Reading the interface of a minibinder against a DUF3310 protein

The starting design is a helical minibinder of 91 residues that rests its first and fourth helices against a DUF3310 domain-containing protein from Bacillales. Nobody has measured binding here: every structure and outcome comes from computational prediction.

Target sequence: MSNDNVQHPSHYTHGKYETIDVIEDITSGYDDGFTAHCVGTAVKYLYRAPHKHESPLEDLRKAAKYVEFAINRETKRAEENGKGTV

Starting binder sequence: SDNFEYLFKIFRYPVARDDATIEELVEAAAAVIKAVEEIIAEEGDDDEELEEIIRLAREALEASDDKEELADKLDEVNDLLAERFMRRLQR

Structure prediction before any mutation:
Amino acid sequence: MSNDNVQHPSHYTHGKYETIDVIEDITSGYDDGFTAHCVGTAVKYLYRAPHKHESPLEDLRKAAKYVEFAINRETKRAEENGKGTV
Amino acid sequence: SDNFEYLFKIFRYPVARDDATIEELVEAAAAVIKAVEEIIAEEGDDDEELEEIIRLAREALEASDDKEELADKLDEVNDLLAERFMRRLQR
């Protein structure tokens, strides 16, 4: 690519960062695809909670649900690794 | 399991974006339908949950003139896919 790569997501964000860039950054550290997905979905709901409904509760609960999915997945993965002999 | 990881990667970006267009959300719904059909064909795992997921994604396609409703239906599809994946892990 010899052309200019300076095009940025520049001005159309809910805050300091675009949601998708934050999600990509946070999820890139997880080895498991489902864990990464659940973490990313939880982050989406946390960003959305103050804006989507009259109360943040529904989206906060959804975020918690996906964190719990991620916990459950990683718990299962740790159990599988702890068996070691399978 | 690779099918679910692929599906979750596709689903993550369109649904997560506040600025996603209706076309992008429609493409996500179509991709979900195709991916679930491939899971059924490859694993022989055709059950009521997978049929419901396809039905909801098709309903999203039919309601494609309302971006917020389309996004809400895709959120519901995502919930069902995640719940099914967790149940399959438990057996």

The binder's first helix lies along the target's Ile20, Glu24, Phe34, His37 and Lys44. Its fourth helix covers the target's aromatic Phe34, Tyr66 and Phe69, and offers acidic side chains to Lys44, Arg48, Lys52 and Lys65. Each candidate carries substitutions in the binder and is compared with the incumbent, the best design so far.

We begin in the first helix with R12Q/Y13I. Arg12 grazes the target's Thr27, Gly33, Ala36 and His37, while Tyr13 lies against Ile20 and Glu24. What is the expected affinity change? A decrease. Gln12 settles against His37, but Ile13 only brushes Ile20, and the binder's Phe8 loses its backbone hydrogen bond to His37. Isoleucine may be too short to replace the tyrosine, though either substitution could be responsible.

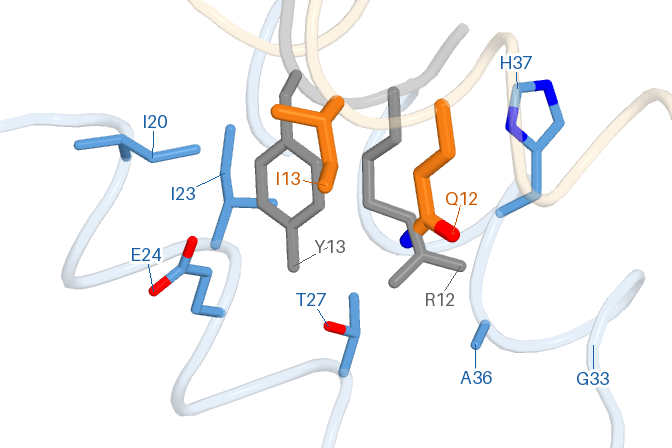
R12Q/Y13I near the target's Ile20, Glu24, Thr27 and His37, with old side chains in gray, new ones in orange and target residues in blue. Throughout, dashed lines are the polar contacts of just the one model drawn; the text counts only contacts that most of the models share.

Y13R/L89Q changes the same tyrosine, along with Leu89, which leans on the target's Arg73 from the fourth helix. Does it do anything to predicted binding? Not really. Arg13 forms a salt bridge with Glu24, while Gln89 hydrogen-bonds to Arg73 and touches Lys76. The polar contacts seem to be worth about as much as the packing they replace.

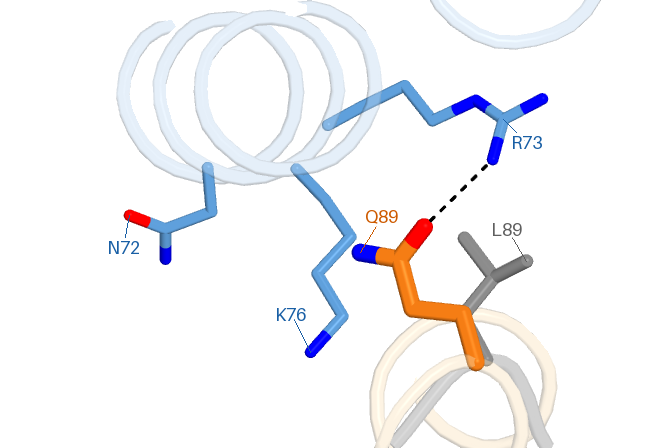
L89Q beside the target's Asn72, Arg73 and Lys76.

In the first helix, Glu5 sits close to a like charge, the target's Asp32. Does E5K reduce the binder's predicted affinity? No, it seems steady. Lys5 finds no lasting partner, and backbone hydrogen bonds from the binder's Phe8 and Asn78 to the target disappear. Removing the repulsion brings no net gain, perhaps because solvent already screens it.

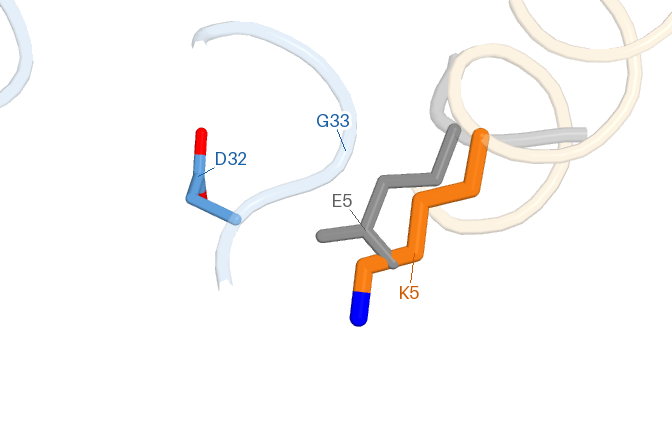
E5K near the target's Asp32 and Gly33.

M86N/L89Q makes the end of the fourth helix more polar. Met86 rests on the target's Phe34, Phe69 and Asn72, and Leu89 on Arg73. Does the pair lower the modelled affinity? No, it raises it, and this candidate becomes the incumbent. Asn86 keeps the Phe69 contact and hydrogen-bonds to Asn72, Gln89 stays against Arg73, and the binder's Gln90 now reaches Asn72. The new hydrogen bond plausibly helps where the aromatic patch meets polar surface, although Asn86 is never tested alone.

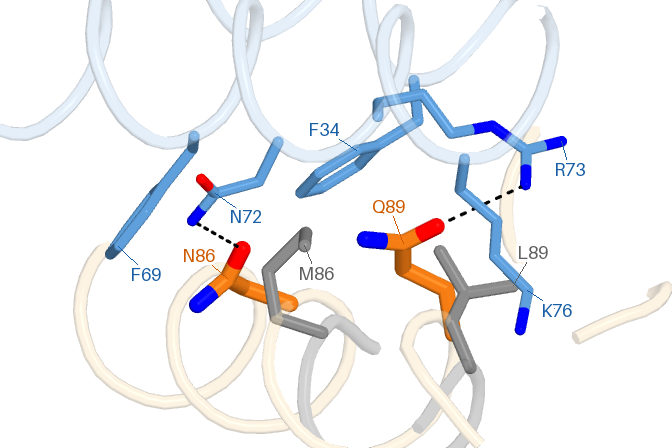
M86N/L89Q with the target's Phe34, Phe69, Asn72, Arg73 and Lys76.

Glu83, in the fourth helix, pairs with the target's Lys65 and touches Phe69, while the terminal Arg91 skims Lys76. Assume E83D/R91K is introduced. Is binding predicted to drop? No, it stays level. The shorter Asp83 keeps Phe69 but loses the salt bridge, and Lys91 remains peripheral. The Lys65 pairing appears dispensable.

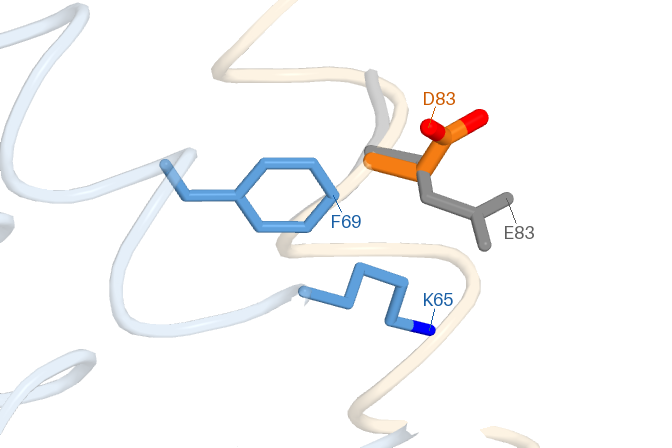
E83D beside the target's Lys65 and Phe69.

D75H/A82N alters the middle of the fourth helix, where Asp75 bridges the target's Lys44 and Arg48, and Ala82 nestles among Phe34, Tyr66 and Phe69. What affinity change is expected? A large decrease. The binder can no longer be placed reliably, so there are no new contacts to interpret. Removing a well-paired charge could do this, as could forcing an amide among aromatic rings.

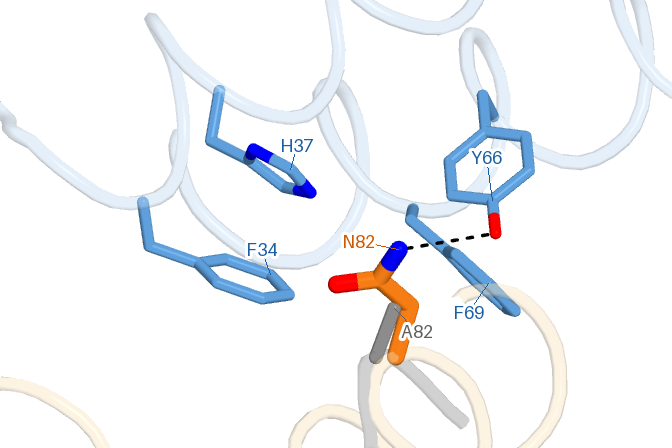
A82N among the target's Phe34, His37, Tyr66 and Phe69.

D79E/A82Q/R91Q changes that alanine, the Arg91 near the target's Lys76, and Asp79, which pairs with Lys62 and hydrogen-bonds to Tyr66. Does it affect modelled binding at all? Yes, it weakens it greatly. Glu79 keeps Lys62 but trades Tyr66 for Tyr45, Gln82 touches His37 as well as the aromatic trio, and Gln91 stays marginal. Longer side chains may be crowding a closely fitted surface.

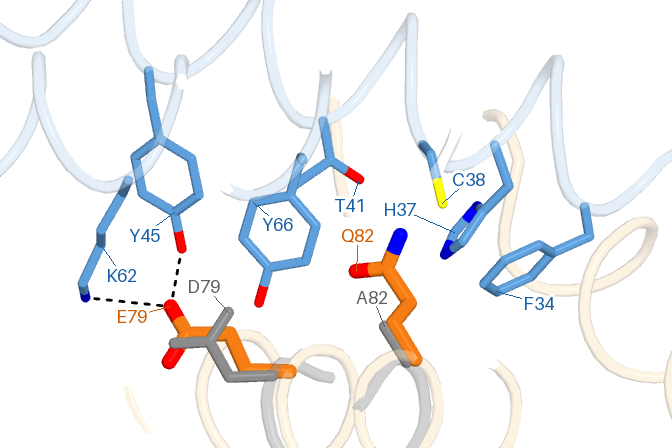
D79E/A82Q with the target's Phe34, His37, Tyr45, Lys62 and Tyr66.

Val15, late in the first helix, lightly touches the target's Lys44, and Arg17 in the following loop lies on Ile20. Does V15W/R17I reduce predicted affinity? No, it appears unchanged. Trp15 spreads over Ile20, Ile23 and Gly40, and the binder's Asp19 meets the target's Lys16, but Ile17 leaves Ile20 and only grazes Lys44. Gains and losses may cancel.

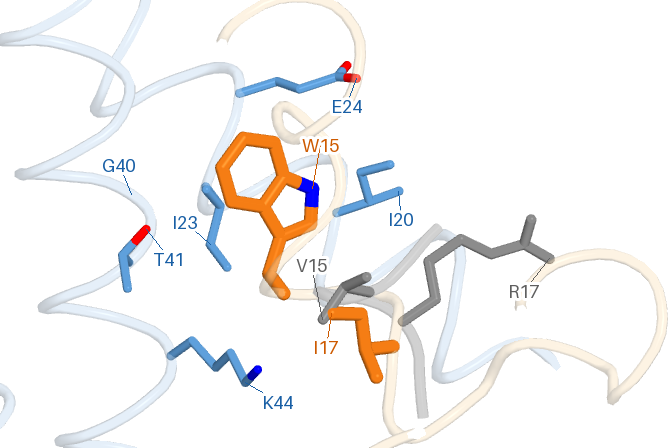
V15W/R17I near the target's Ile20, Ile23, Gly40 and Lys44, with the old binder laid onto the new pose.

A82V/N86P replaces the alanine in the target's aromatic patch and the asparagine bonded to its Asn72. Does this lower the computed affinity? Yes, sharply. Val82 additionally reaches Cys38, Pro86 touches Phe34 instead of Phe69 and Asn72, and the binder moves, losing contacts with Glu24 and Arg73. Proline probably distorts the helix. Still, all three candidates that enlarge Ala82 fare badly, which suggests little spare room there, though each carries other changes.

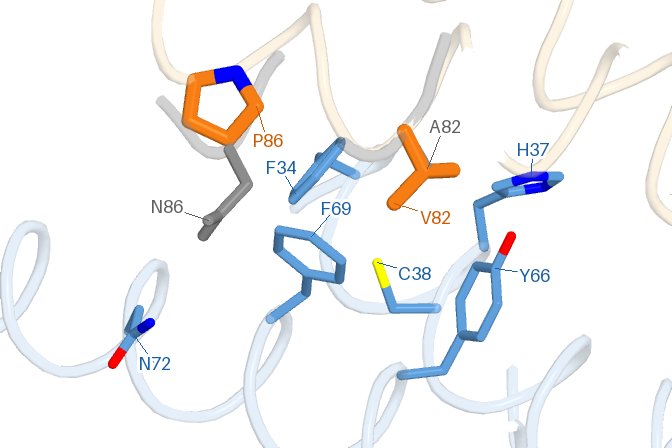
A82V/N86P with the target's Phe34, Cys38, Tyr66, Phe69 and Asn72.

In the first helix, Phe11 rests on the target's His37, and Ala16 just skims Thr19, Ile20, Ile23 and Lys44. Ile39, in the second helix, lies away from the interface. If F11L/A16L/I39A is introduced, is binding predicted to drop? No, it is predicted to rise, giving a new incumbent. Leu16 fits against Ile23, Gly40, Thr41 and Lys44, while Leu11 and Ala39 have no persistent partners. Leucine filling space that alanine left open is an attractive explanation, but the three effects cannot be separated.

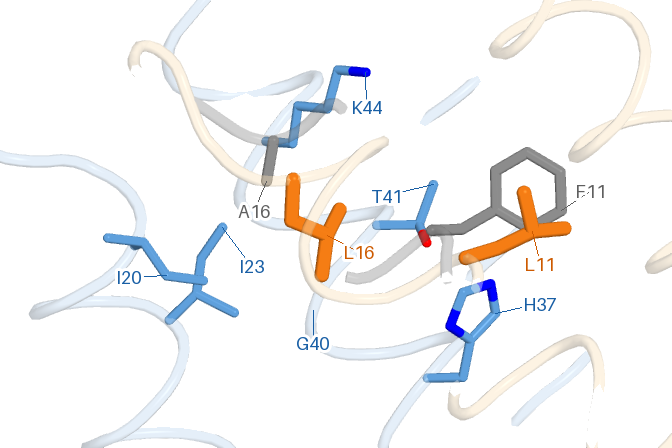
F11L/A16L near the target's Ile23, His37, Gly40, Thr41 and Lys44.

L16I/D79S changes that leucine together with Asp79, which now engages the target's Tyr45, Lys62 and Tyr66. What is the expected change in affinity? A decrease. Ile16 makes only glancing contacts. Ser79 hydrogen-bonds to Lys65 and keeps a backbone bond to Tyr66, but gives up Tyr45 and the Lys62 salt bridge. Isoleucine's branching near the backbone may spoil the fit, and serine cannot supply aspartate's charge.

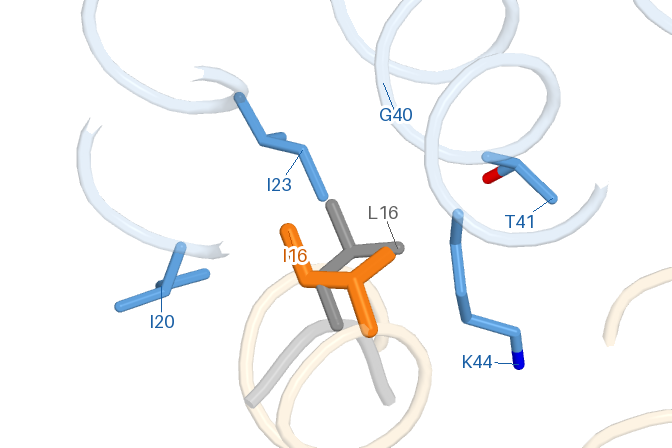
L16I beside the target's Ile20, Ile23, Gly40, Thr41 and Lys44.

Arg12 in the incumbent hydrogen-bonds to the target's Thr27. Does R12H alone do anything to predicted binding? Yes, it strengthens it, and the substitution is carried forward. His12 lies against Thr27 and His37 and hydrogen-bonds to the latter. The binder's Arg17 gains a salt bridge with Glu24, while its Glu83 and Arg91 lose their bonds to Lys65 and Lys76. A compact ring that both packs and hydrogen-bonds seems to suit this site better than a long, flexible chain.

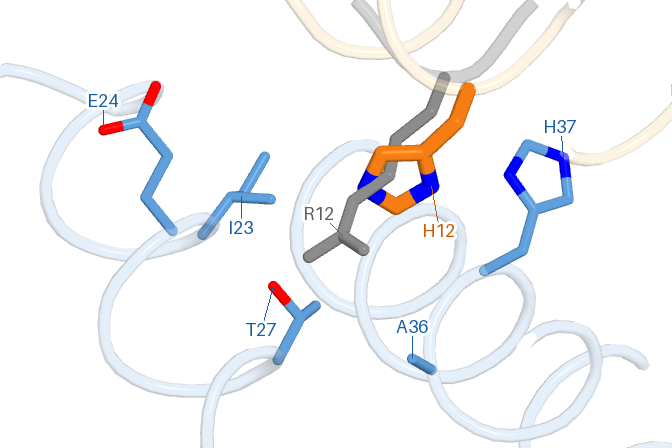
R12H with the target's Ile23, Glu24, Thr27, Ala36 and His37.

L16K/D79P revisits the leucine beside the target's Ile23 and Gly40 and the aspartate bonded to its Tyr45, Lys62 and Tyr66. Does it reduce modelled affinity? Yes, steeply, and no dependable bound arrangement emerges. Lysine would presumably put a positive charge in a snug site next to the target's Lys44, while proline would remove the acid and strain the helix. Either might be enough.

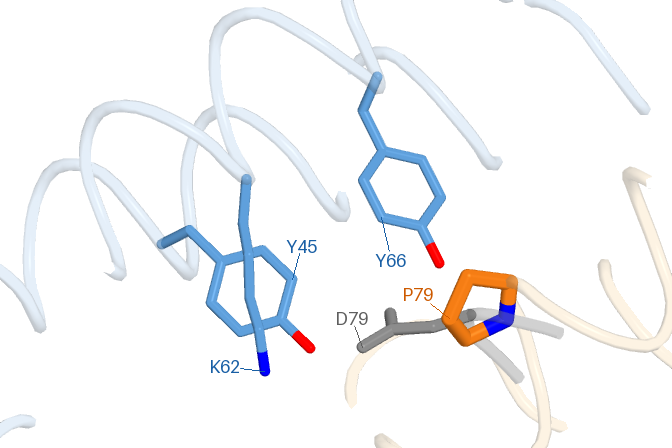
D79P near the target's Tyr45, Lys62 and Tyr66, with the variant laid onto the earlier design's pose.

Late in the fourth helix, Phe85 touches the target's Phe34 and Arg73, while Gln89 rests on Arg73 and makes a backbone hydrogen bond with Lys76. Does F85Y/Q89L lower the predicted affinity? No, it leaves it about as it is. Tyr85 retains Phe34, and Leu89 lies against Asn72 and Arg73. Position 89 seems to accept either glutamine or leucine, which hints that Asn86 mattered more in the earlier M86N/L89Q pair.

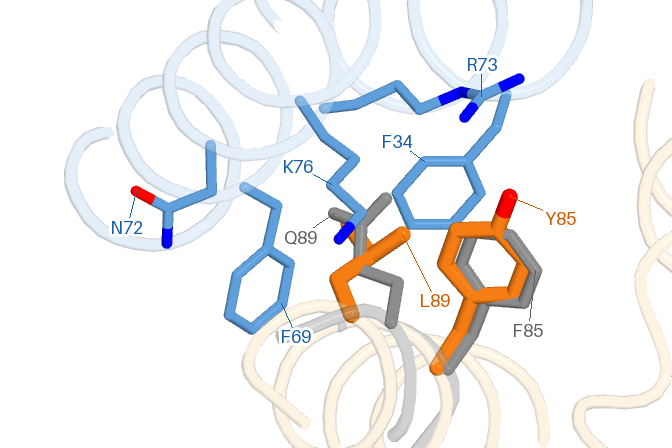
F85Y/Q89L with the target's Phe34, Phe69, Asn72, Arg73 and Lys76.

Arg17 now touches the target's Ile20 and pairs with Glu24, Glu83 rests on Phe69, and Arg91 hovers near Lys76. Suppose R17L/E83V/R91Y is introduced. Is binding predicted to drop? Yes, a long way. Leu17 keeps Ile20 without the salt bridge, Val83 keeps Phe69, and Tyr91 has no regular partner. Farther off, the binder's Glu5 and Glu68 lose salt bridges to Arg73 and Lys52. The missing charge pairs may contribute, but Arg17 was replaced earlier without net cost, and the contacts do not fully explain so large a fall.

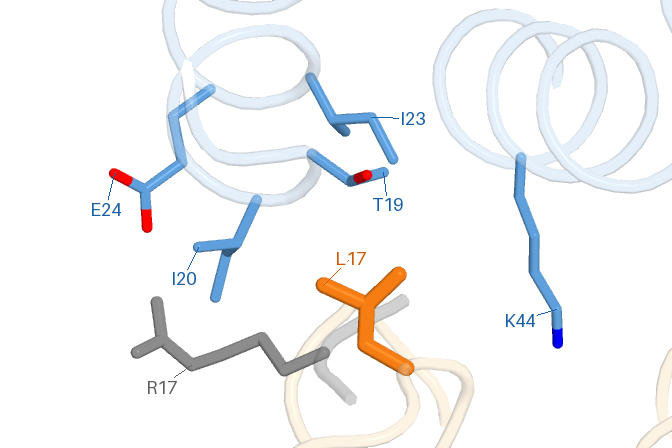
R17L near the target's Ile20, Ile23, Glu24 and Lys44.

V15L/D19A/F85V involves Val15, whose backbone hydrogen-bonds to the target's Lys44, the loop residue Asp19, which brushes Ile20, and Phe85, which meets Phe34 and Arg73. What affinity change is expected? A decrease. Leu15 preserves the backbone bond, Ala19 falls out of contact, and Val85 reaches Phe34 alone. Tyrosine also lost Arg73 and was tolerated, so if position 85 is responsible, the missing ring is the likelier cause.

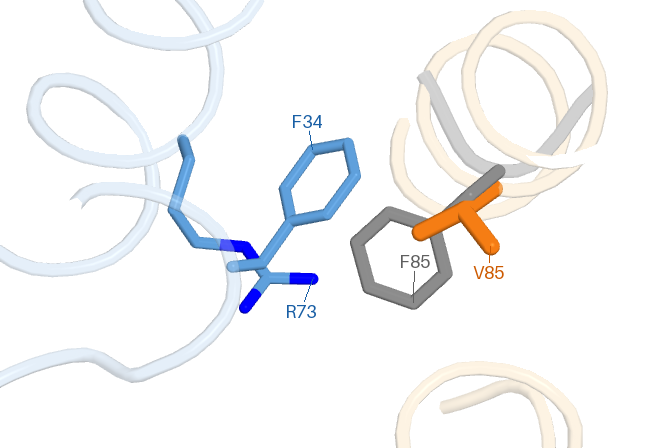
F85V beside the target's Phe34 and Arg73.

Leu11, in the first helix, makes only faint contact with the target's His37. Does L11H do anything to computed binding? Yes, it weakens it severely. His11 touches Thr27 and Ala36, but the binder's His12 loses its hold on His37, and its Leu16 comes away from Gly40. Regaining the Lys65 salt bridge does not compensate. A nonpolar residue at position 11 may serve to keep its neighbours seated, despite touching little itself.

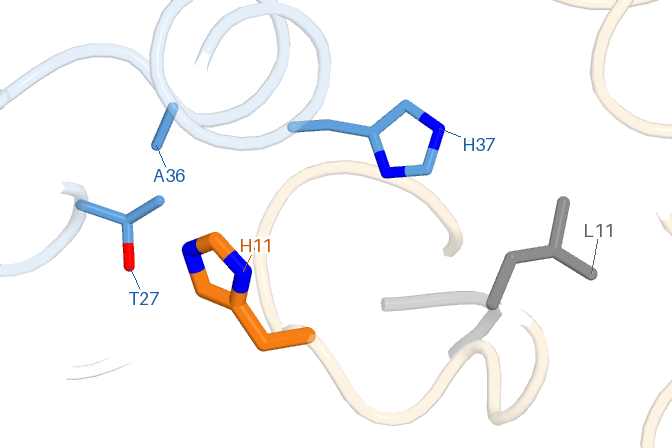
L11H near the target's Thr27, Ala36 and His37, with the old binder laid onto the new pose.

L11Q/D19E/D72R changes the same leucine, the Asp19 near the target's Ile20, and Asp72, which pairs with Lys52 from the fourth helix. Does it reduce predicted affinity? Yes, by a wide margin. Gln11 leans on His37, Glu19 and Arg72 go unpartnered, and the binder shifts, breaking the His12 hydrogen bond to the target's His37 and the Val15 bond to its Lys44. A polar residue at position 11 again accompanies disruption, though reversing the charge opposite Lys52 could also contribute.

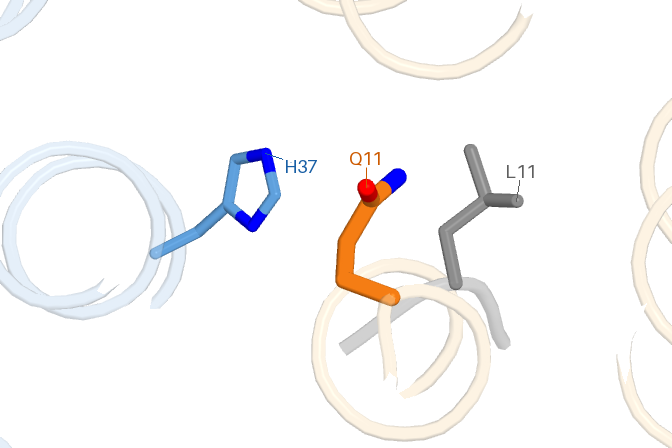
L11Q beside the target's His37.

The best design overall is therefore the R12H candidate, which carries F11L/R12H/A16L/I39A/M86N/L89Q. It is predicted to bind far better than the starting design, and its interface is modelled with confidence.

Final binder sequence: SDNFEYLFKILHYPVLRDDATIEELVEAAAAVIKAVEEAIAEEGDDDEELEEIIRLAREALEASDDKEELADKLDEVNDLLAERFNRRQQR

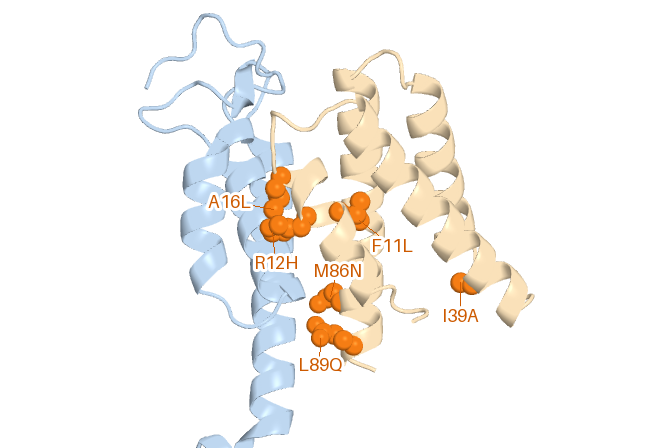
The whole final complex, with the target in pale blue, the binder in pale orange and side chains that differ from the start as orange spheres.

The predictions favor a binder that fits this target closely with both helices. On the first, they favor histidine at position 12 against the target's Thr27 and His37, leucine at 16 against Ile23, Gly40, Thr41 and Lys44, and a nonpolar residue at 11. Throughout the line of incumbents, Phe8 is left unchanged, and it ends up against the target's Phe34 and His37.

On the fourth helix, they favor a small alanine at 82 among the target's Phe34, Tyr66 and Phe69, an aromatic ring at 85, and asparagine at 86 to bond with Asn72. Acids at 68, 72, 75 and 79 complement the target's basic surface, with aspartate at 79 also engaging Tyr45 and Tyr66. Position 89 looks forgiving, and the salt bridge to Lys65 looks optional.

The clearest thing to avoid is histidine at 11. Evidence from combined substitutions also argues against glutamine there, larger side chains at 82, proline within the fourth helix, isoleucine or lysine at 16, and removing or reversing the acids at 72, 75 and 79.